Shaping a nanobody against a staphylococcal phage protein

One glutamate stands out on a helix of the target, an HK97 gp10 family phage protein from Staphylococcus: the starting nanobody meets it with salt bridges, a backbone hydrogen bond and side-chain packing. All structures and binding effects here are computed, not measured, and may be mistaken.

Target: MPNSKNMRVTIDSSRIRALEGKFAGSKERFDKALRKNVGLFSLEMESDSKALAPRQDGELENSIQSKTSFRNGVASSVTGSNLKYALRRHEEHERKGVYPLYRRGVKHPDYYYNGRGEITRAKSPVGGFQPGRKYLHNAAILNKDNWYQTISDSLKESWE

Starting binder: EVQLVESGGGLVQPGGSLTLSCAASGFDVIDHIMAWYRQAPGKKRELVAGIRILGRTNYDDSVKGRFTISRDNAKNSVYLQMNSLRAEDTAVYYCARVPYHYPDGPYSVWGQGTLVTVSS

A model of the two together, with the target as the first chain:
């Protein structure tokens, strides 16, 4: 059976589900707030993941999507890419040295420096993280406090 | 259809204050990263402040503690409060909707700009 290796980071509300009835006001209001707020969180995760991803022609950045799903009272934010090389770019160790790029038959010497191409190196840092490897993992770290705030806001809105 | 319209620029003395406004139409600011950029004569356009979808803000080091970006989702507007203005803050200020953290994104939407002059 073929199994496509998709690079994904999942963040969900499952750990607080058992406490929903204790801390939330209305279940209906809480579910509505979760859908909205986790949706906004997903947009932020997608934006940070694209900003942290390596760039050459933008294909990887454009392929990164974040989607919200809501199942059995659990809201999930799933961010990833279906490109075949996305996992390799995420996990590949930085290679020492400098490597050329060949584009349209033209050699661009010194293009890759320590595993990062010229275009990736030109991307701005985000929250102290350099664009490159571990871009989904780093986006998740950057958004950890945002996730807690997303849950907190949803609980507060359940009492309105 | 998508538009950003800046206002609030003008002439102000060093140490003074100014509030820039950016009215958005054709989209909701809550769903996007919004930012203020500035461009002084002969210089590249540079990020001043950004506000992310979940409300986190970021600032260029030169304006931290003096400038505050904010938004009002009900009025679909973004603001830049500028305090303790200096001569080096003189520039055309642009509101932008960015697809992800800029400055290297090619699909940003820009306003027309509003001039801020800090001069005695």
């Amino acid at each position: 059976m073929p199994n496509s290796k998709n690079m994904r980071v999942t963040i969900d509300s499952s750990r607080i589900r058992a406490l929903e009835g204790k801390f939330a006001g209305s279940k209906e209001r809480f579910d509505k707030a979760l859908r909205k707020n986790v949706g906004l969180f997903s947009l932020e995760m997608e934006s940070d993941s694209k900003a942290l991803a390596p760039r050459q022609d933008g294909e990887l950045e454009n392929s990164i999507q974040s989607k919200t799903s809501f199942r059995n009272g659990v809201a999930s934010s799933v961010t990833g890419s279906n490109l075949k090389y996305a996992l390799r770019r995420h996990e590949e160790h930085e290679r020492k040295g400098v490597y050329p790029l060949y584009r349209r038959g033209v050699k661009h010497p010194d293009y890759y420096y320590n595993g990062r191409g010229e275009i990736t190196r030109a991307k701005s840092p985000v929250g102290g993280f350099q664009p490159g490897r571990k871009y989904l993992h780093n986006a998740a770290i950057l958004n950890k406090d945002n996730w807690y705030q997303t849950i907190s806001d949803s609980l507060k809105e359940s009492w309105e | 259809e998508v538009q950003l319209v800046e206002s609030g620029g003008g002439l102000v003395q060093p140490g003074g204050s100014l509030t820039l406004s950016c009215a958005a139409s054709g989209f909701d600011v809550i769903d996007h990263i919004m930012a203020w950029y500035r461009q002084a004569p002969g210089k590249k356009r540079e990020l001043v402040a950004g506000i992310r979808i979940l409300g986190r803000t970021n600032y260029d080091d030169s304006v931290k503690g003096r400038f505050t970006i904010s938004r009002d989702n009900a009025k679909n507007s973004v603001y830049l409060q500028m305090n303790s203005l200096r001569a080096e803050d003189t520039a055309v200020y642009y509101c932008a909707r960015v697809p992800y953290h800029y400055p290297d994104g090619p699909y940003s939407v820009w306003g027309q700009g509003t001039l801020v002059t800090v001069s005695s």

Numbering runs sequentially along each chain, not by an antibody scheme. The glutamate is target Glu44, which along with target Asp48 pairs with Arg52 and Arg56 in the binder's CDR2 loop. Binder Ile30, Ile53 and Leu54 gather around target Leu40, while binder Tyr100, in CDR3, lies against target Ser47, Lys50 and Ala51 and hydrogen-bonds to target Arg55. Each candidate is made from, and compared with, the incumbent, the best design so far. All substitutions are in the binder.

Problem: If p.Arg52Ser goes into the binder, is the complex more or less stable?

Solution: Far less stable, by prediction. Arg52 rests on target Glu44 and forms salt bridges with it and Asp48. The candidate has no reliable docked position, plausibly because serine lacks both the charge and the reach.

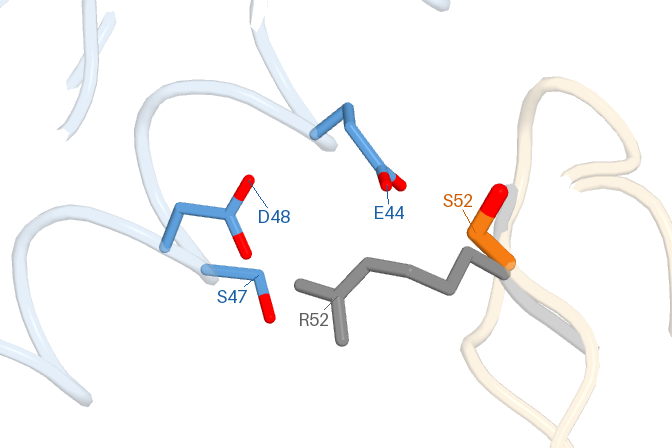
Here p.Arg52Ser is overlaid on the incumbent's pose, with the old side chain gray, the new one orange, and target Glu44, Ser47 and Asp48 blue. Throughout, dashed lines are the polar contacts of just the one model drawn; the description keeps to bonds found in a majority of the models.

Problem: Is binding lost with p.Leu54Met/p.Arg56Ile/p.Tyr100Asn?

Solution: Yes, predicted binding declines sharply, and no convincing complex emerges. The candidate alters the leucine that fits against target Leu40 and Phe41, removes a salt-bridging arginine and gives up the tyrosine ring. Their separate costs cannot be told apart.

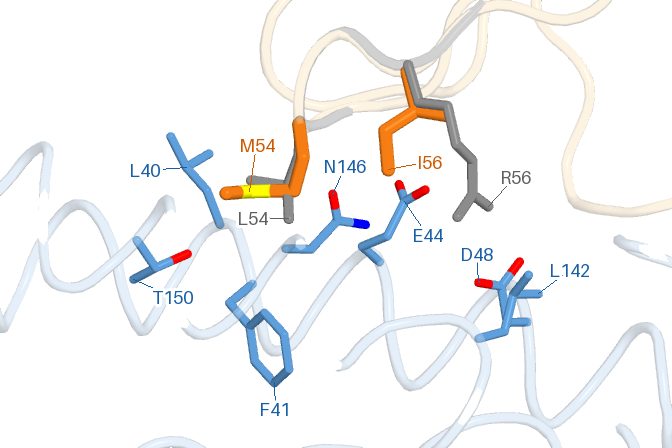
The p.Leu54Met/p.Arg56Ile substitutions are overlaid on the incumbent's pose near target Leu40, Phe41, Glu44 and Asp48.

Problem: Is p.Asp31Glu likely to compromise the binder's hold on the target?

Solution: Unlikely; the hold is predicted to tighten, and this candidate becomes the incumbent. In CDR1, Asp31 only grazes target Leu40 and Leu43, whereas Glu31 settles against Leu43. The extra methylene probably supplies reach at the same charge. Binder Arg52 also gains a hydrogen bond to target Ser47, and binder Tyr100 a contact with target Glu61.

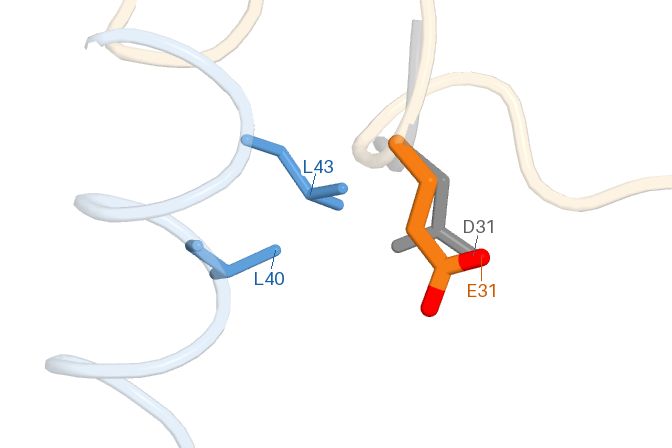
The p.Asp31Glu substitution appears beside target Leu40 and Leu43.

Problem: Does p.Pro103Asp bring about stronger binding than the incumbent's?

Solution: Yes, stronger binding is predicted, and the substitution is kept. Pro103 in CDR3 has no lasting target contact, but aspartate nestles against Ser124 in a target loop, hydrogen-bonding to its side chain and backbone. A carboxylate can accept bonds that proline's ring cannot, which likely helps. Binder Tyr100 also picks up hydrogen bonds to target Arg55 and Glu61, and binder His101 now meets target Ala51.

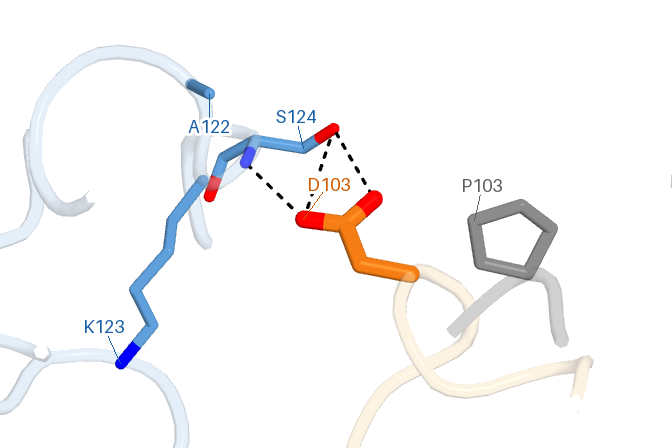
The p.Pro103Asp substitution appears with target Ala122, Lys123 and Ser124.

Problem: Is binding diminished in the p.Arg52Tyr/p.His101Ser/p.Gly105Ile candidate?

Solution: Yes, greatly diminished in the model, which cannot place the binder with confidence. In the incumbent, Arg52 pairs with the target's acids, His101 touches target Ala51, Ser124 and Val126, and Gly105 has no steady partner. Losing the arginine is a reasonable suspect, but it is not isolated here.

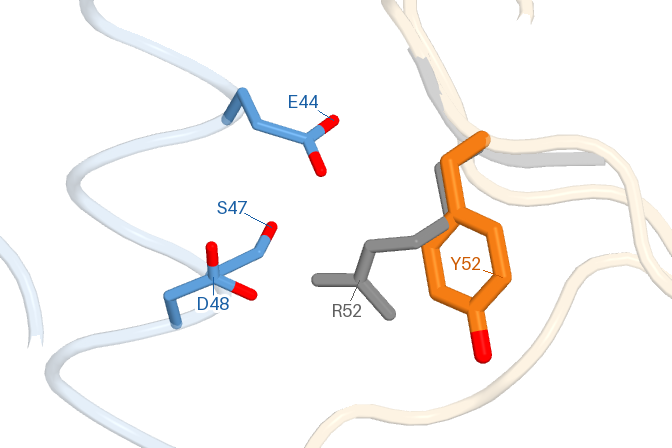
The p.Arg52Tyr substitution is overlaid on the incumbent's pose by target Glu44, Ser47 and Asp48.

Problem: With p.Asn58Glu, is the complex more or less stable?

Solution: About equally stable, as computed, so the incumbent stays. Neither side chain at this CDR2 position engages the target steadily, which may explain the tolerance. Binder Arg52 loses its packing against target Glu44 at no evident cost.

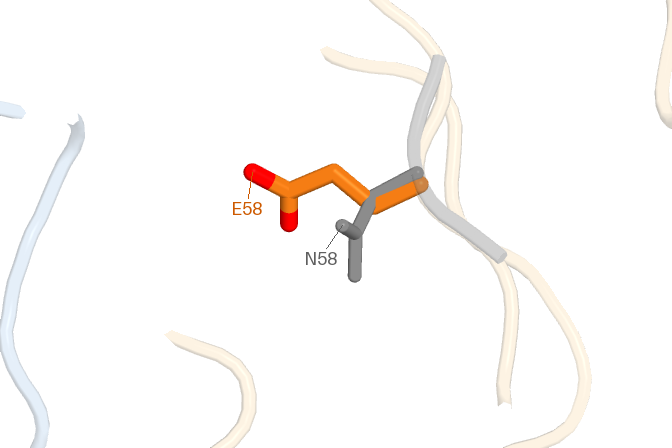
The p.Asn58Glu substitution is shown with no target residue near enough to draw.

Problem: Is binding lost with p.Arg52Asn?

Solution: Yes, a steep decline is predicted, with no dependable pose. Asparagine can form hydrogen bonds but, like serine, is short and neutral. Polarity alone seems unable to replace the salt bridges to target Glu44 and Asp48.

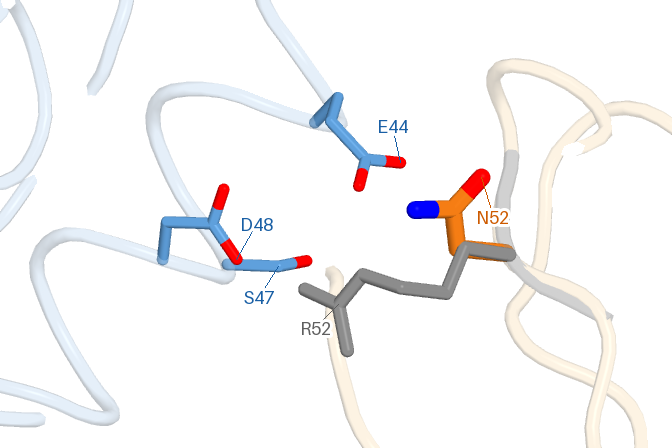
The p.Arg52Asn substitution is overlaid on the incumbent's pose by target Glu44, Ser47 and Asp48.

Problem: Is p.Pro99Gln/p.Tyr100Trp/p.Asp103Met likely to compromise the hold?

Solution: Yes, the predicted hold is much looser. Position 99 brushes target Ser47 either way. Trp100 contacts target Lys50 and makes a backbone hydrogen bond to Ser47, but lacks tyrosine's bonds to target Arg55 and Glu61 and its packing with Ala51 and Glu61. Met103 lets go of target Ser124. The losses at both positions may contribute.

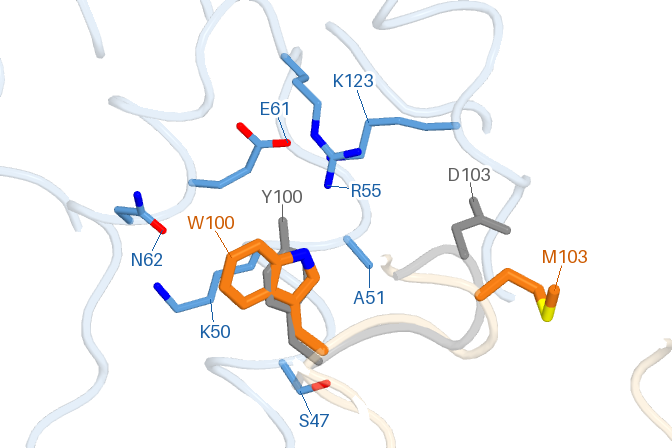
The p.Tyr100Trp/p.Asp103Met substitutions appear with target Ser47, Lys50, Arg55, Glu61 and Lys123.

Problem: Does p.Ile30Leu/p.Arg56Gln/p.Tyr100Met give stronger binding than the incumbent's?

Solution: No, modelled binding weakens greatly. Leu30 only skims target Leu40, where isoleucine packs, and Gln56 forfeits the salt bridges. Met100 still reaches target Lys50 and Glu61 but has no hydroxyl for hydrogen bonding, and binder Asp103 loses its bond to the backbone of target Ser124. No single substitution can be blamed.

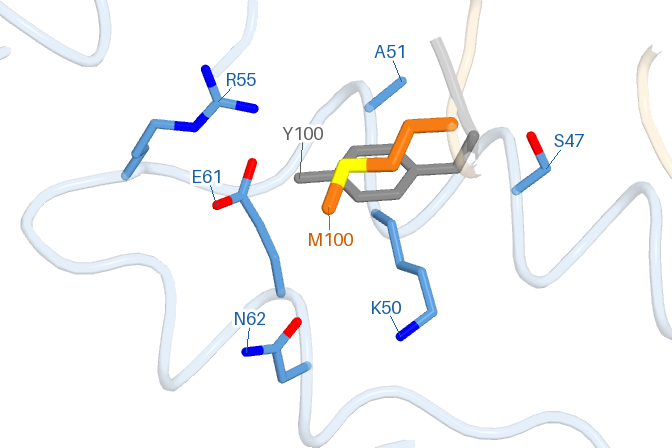
The p.Tyr100Met substitution appears with target Ser47, Lys50, Ala51, Arg55 and Glu61.

Problem: Is binding diminished with p.Tyr100Glu?

Solution: Yes, severely, according to the prediction, and the binder's placement becomes uncertain. An acid might seem suited to target Lys50 and Arg55, but it gives up the broad ring lying over target Ser47, Lys50 and Ala51, and may repel target Glu61.

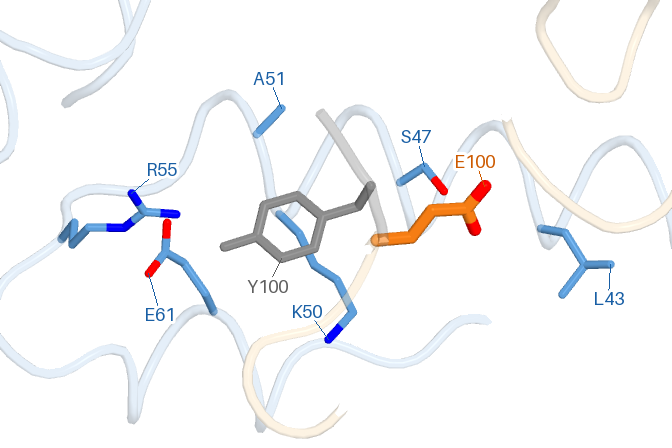
The p.Tyr100Glu substitution is overlaid on the incumbent's pose near target Lys50, Arg55 and Glu61.

Problem: If the binder carries p.Leu54Asp, is the complex more or less stable?

Solution: Much less stable, as modelled, with no trustworthy pose. Leu54 sits among target Leu40, Phe41, Glu44 and Asn146. Aspartate would put a charge against hydrophobic side chains and next to another acid, both probably costly.

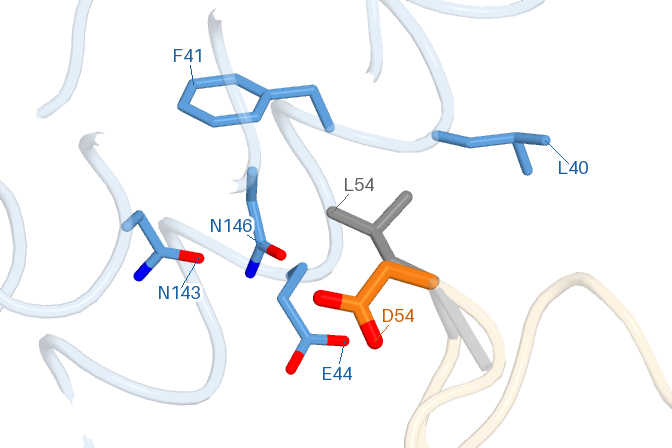
The p.Leu54Asp substitution is overlaid on the incumbent's pose among target Leu40, Phe41, Glu44 and Asn146.

Problem: Is binding lost with p.Tyr100Asp?

Solution: Yes, computed binding falls heavily, and no clear arrangement is found. Aspartate is shorter still than glutamate, so it presumably can neither cover the target helix nor reproduce tyrosine's bonds to target Arg55 and Glu61.

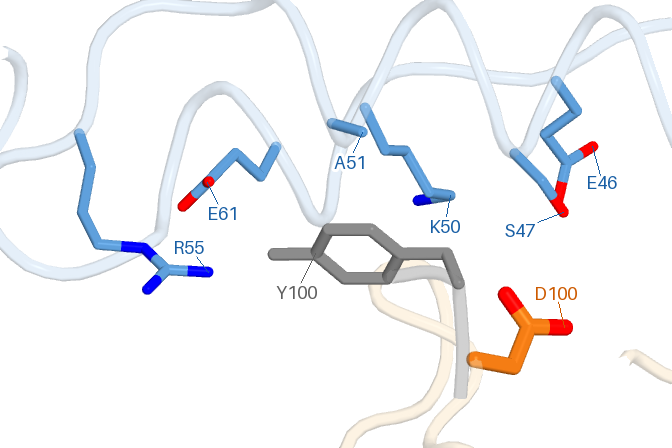
The p.Tyr100Asp substitution is overlaid on the incumbent's pose near target Ser47, Lys50, Arg55 and Glu61.

Problem: Is p.Val29Phe/p.His101Ser/p.Tyr107Asn likely to compromise the hold?

Solution: Unlikely; the hold is expected to tighten, and all three substitutions pass into the new incumbent. The contacts do not explain why. Positions 29 and 107 have no steady target partner before or after, and Ser101 merely grazes target Ala51, where histidine lies against Ala51, Ser124 and Val126. Binder Arg52 also loses packing with target Glu44, and binder Tyr100 its bond to target Glu61.

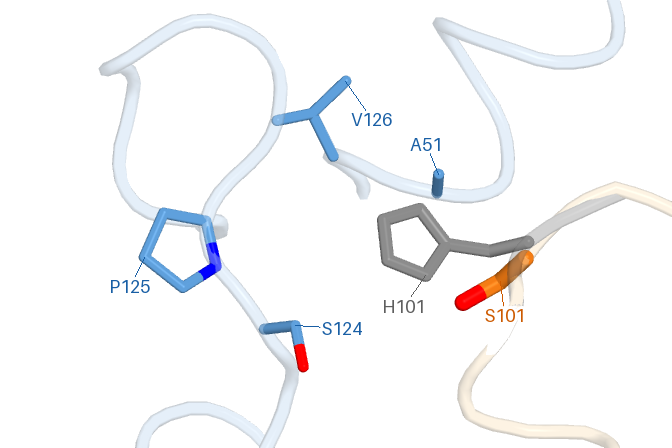
The p.His101Ser substitution appears with target Ala51, Ser124, Pro125 and Val126.

Problem: Does p.Ile30Phe/p.Arg56Val/p.Tyr100Asn bring about stronger binding than the incumbent's?

Solution: No, predicted binding is far weaker, without a credible pose. The candidate enlarges the side chain facing target Leu40, drops salt bridges to target Glu44 and Asp48, and removes the tyrosine. Earlier results suggest that the last change could suffice, though the others may add to it.

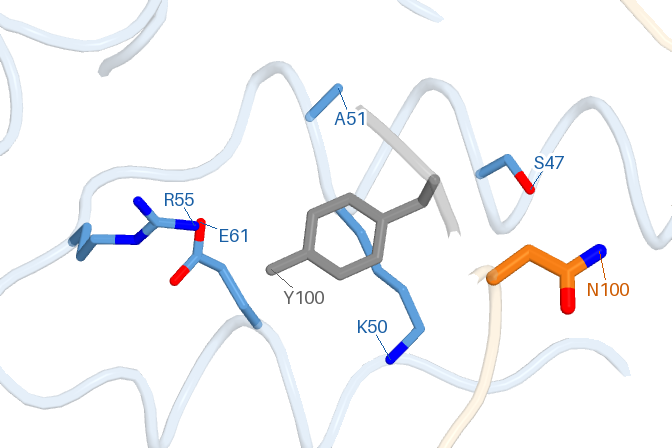
The p.Tyr100Asn substitution is overlaid on the incumbent's pose near target Ser47, Lys50, Ala51 and Arg55.

Problem: Is binding diminished in the p.Arg56Met candidate?

Solution: No, it is predicted to be about the same, and the incumbent stays. Methionine trades the salt bridges with target Glu44 and Asp48 for hydrophobic contact with target Leu142. Binder Asp103 swaps its hydrogen bonds to target Ser124 for a salt bridge to target Arg55. Binder Arg52 reaches target Val126 and binder Tyr100 regains its bond to target Glu61, while binder Ile53 leaves target Leu40. Gains and losses apparently balance.

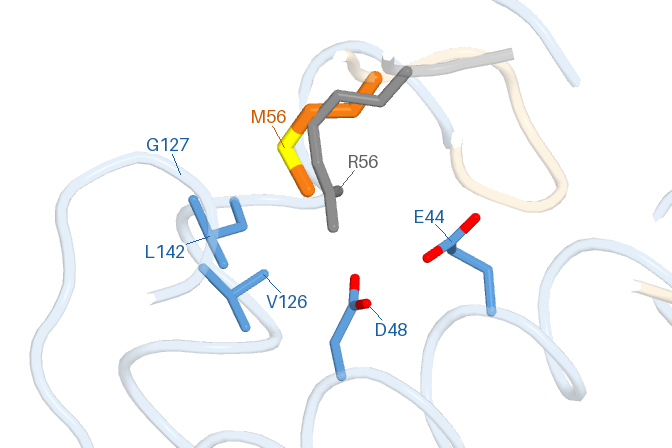
The p.Arg56Met substitution appears with target Glu44, Asp48, Val126 and Leu142.

Problem: If p.Tyr100Thr goes in, is the complex more or less stable?

Solution: Far less stable in the prediction, which finds no secure pose. Threonine keeps a hydroxyl, but probably holds it too close to the backbone to reach target Arg55, and has no ring to lay along the helix.

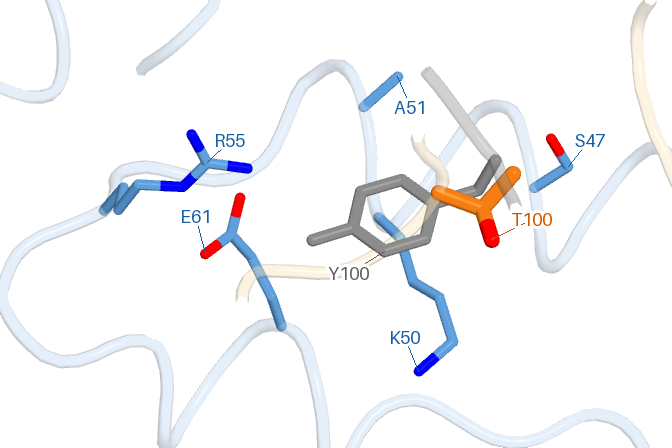
The p.Tyr100Thr substitution is overlaid on the incumbent's pose near target Ser47, Lys50, Ala51 and Arg55.

The best design overall carries p.Val29Phe/p.Asp31Glu/p.His101Ser/p.Pro103Asp/p.Tyr107Asn. It is predicted to bind far better than the start, with a confidently modelled interface.

Final binder: EVQLVESGGGLVQPGGSLTLSCAASGFDFIEHIMAWYRQAPGKKRELVAGIRILGRTNYDDSVKGRFTISRDNAKNSVYLQMNSLRAEDTAVYYCARVPYSYDDGPNSVWGQGTLVTVSS

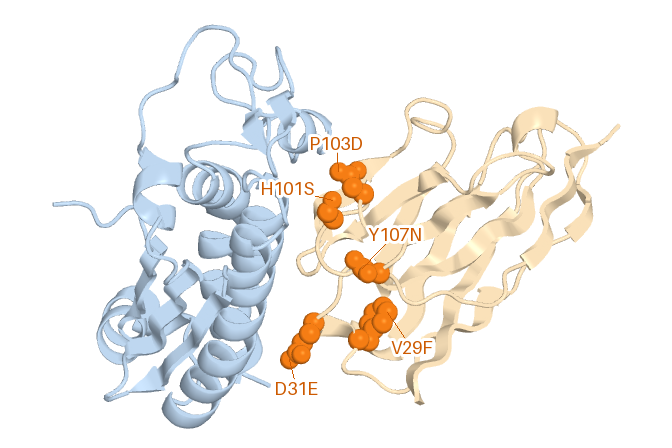
The final complex shows the target in pale blue, the binder in pale orange, and side chains that differ from the start as orange spheres.

The predictions favor a binder with arginine at 52, pairing with target Glu44 and Asp48, and tyrosine at 100, covering target Ser47, Lys50 and Ala51 and bonding to Arg55. Hydrophobic binder residues Ile30, Ile53 and Leu54 cover the patch around target Leu40, and the latter two bond through their backbones to target Glu44. Glutamate is favored at binder position 31, reaching target Leu43, and aspartate at 103, engaging target Ser124; in the final model, binder Asp104 also pairs with target Arg55. Binder position 56 tolerates methionine, and 58 glutamate. The predictions disfavor short neutral residues at 52, an acid at 54, and every candidate tried that gives up Tyr100.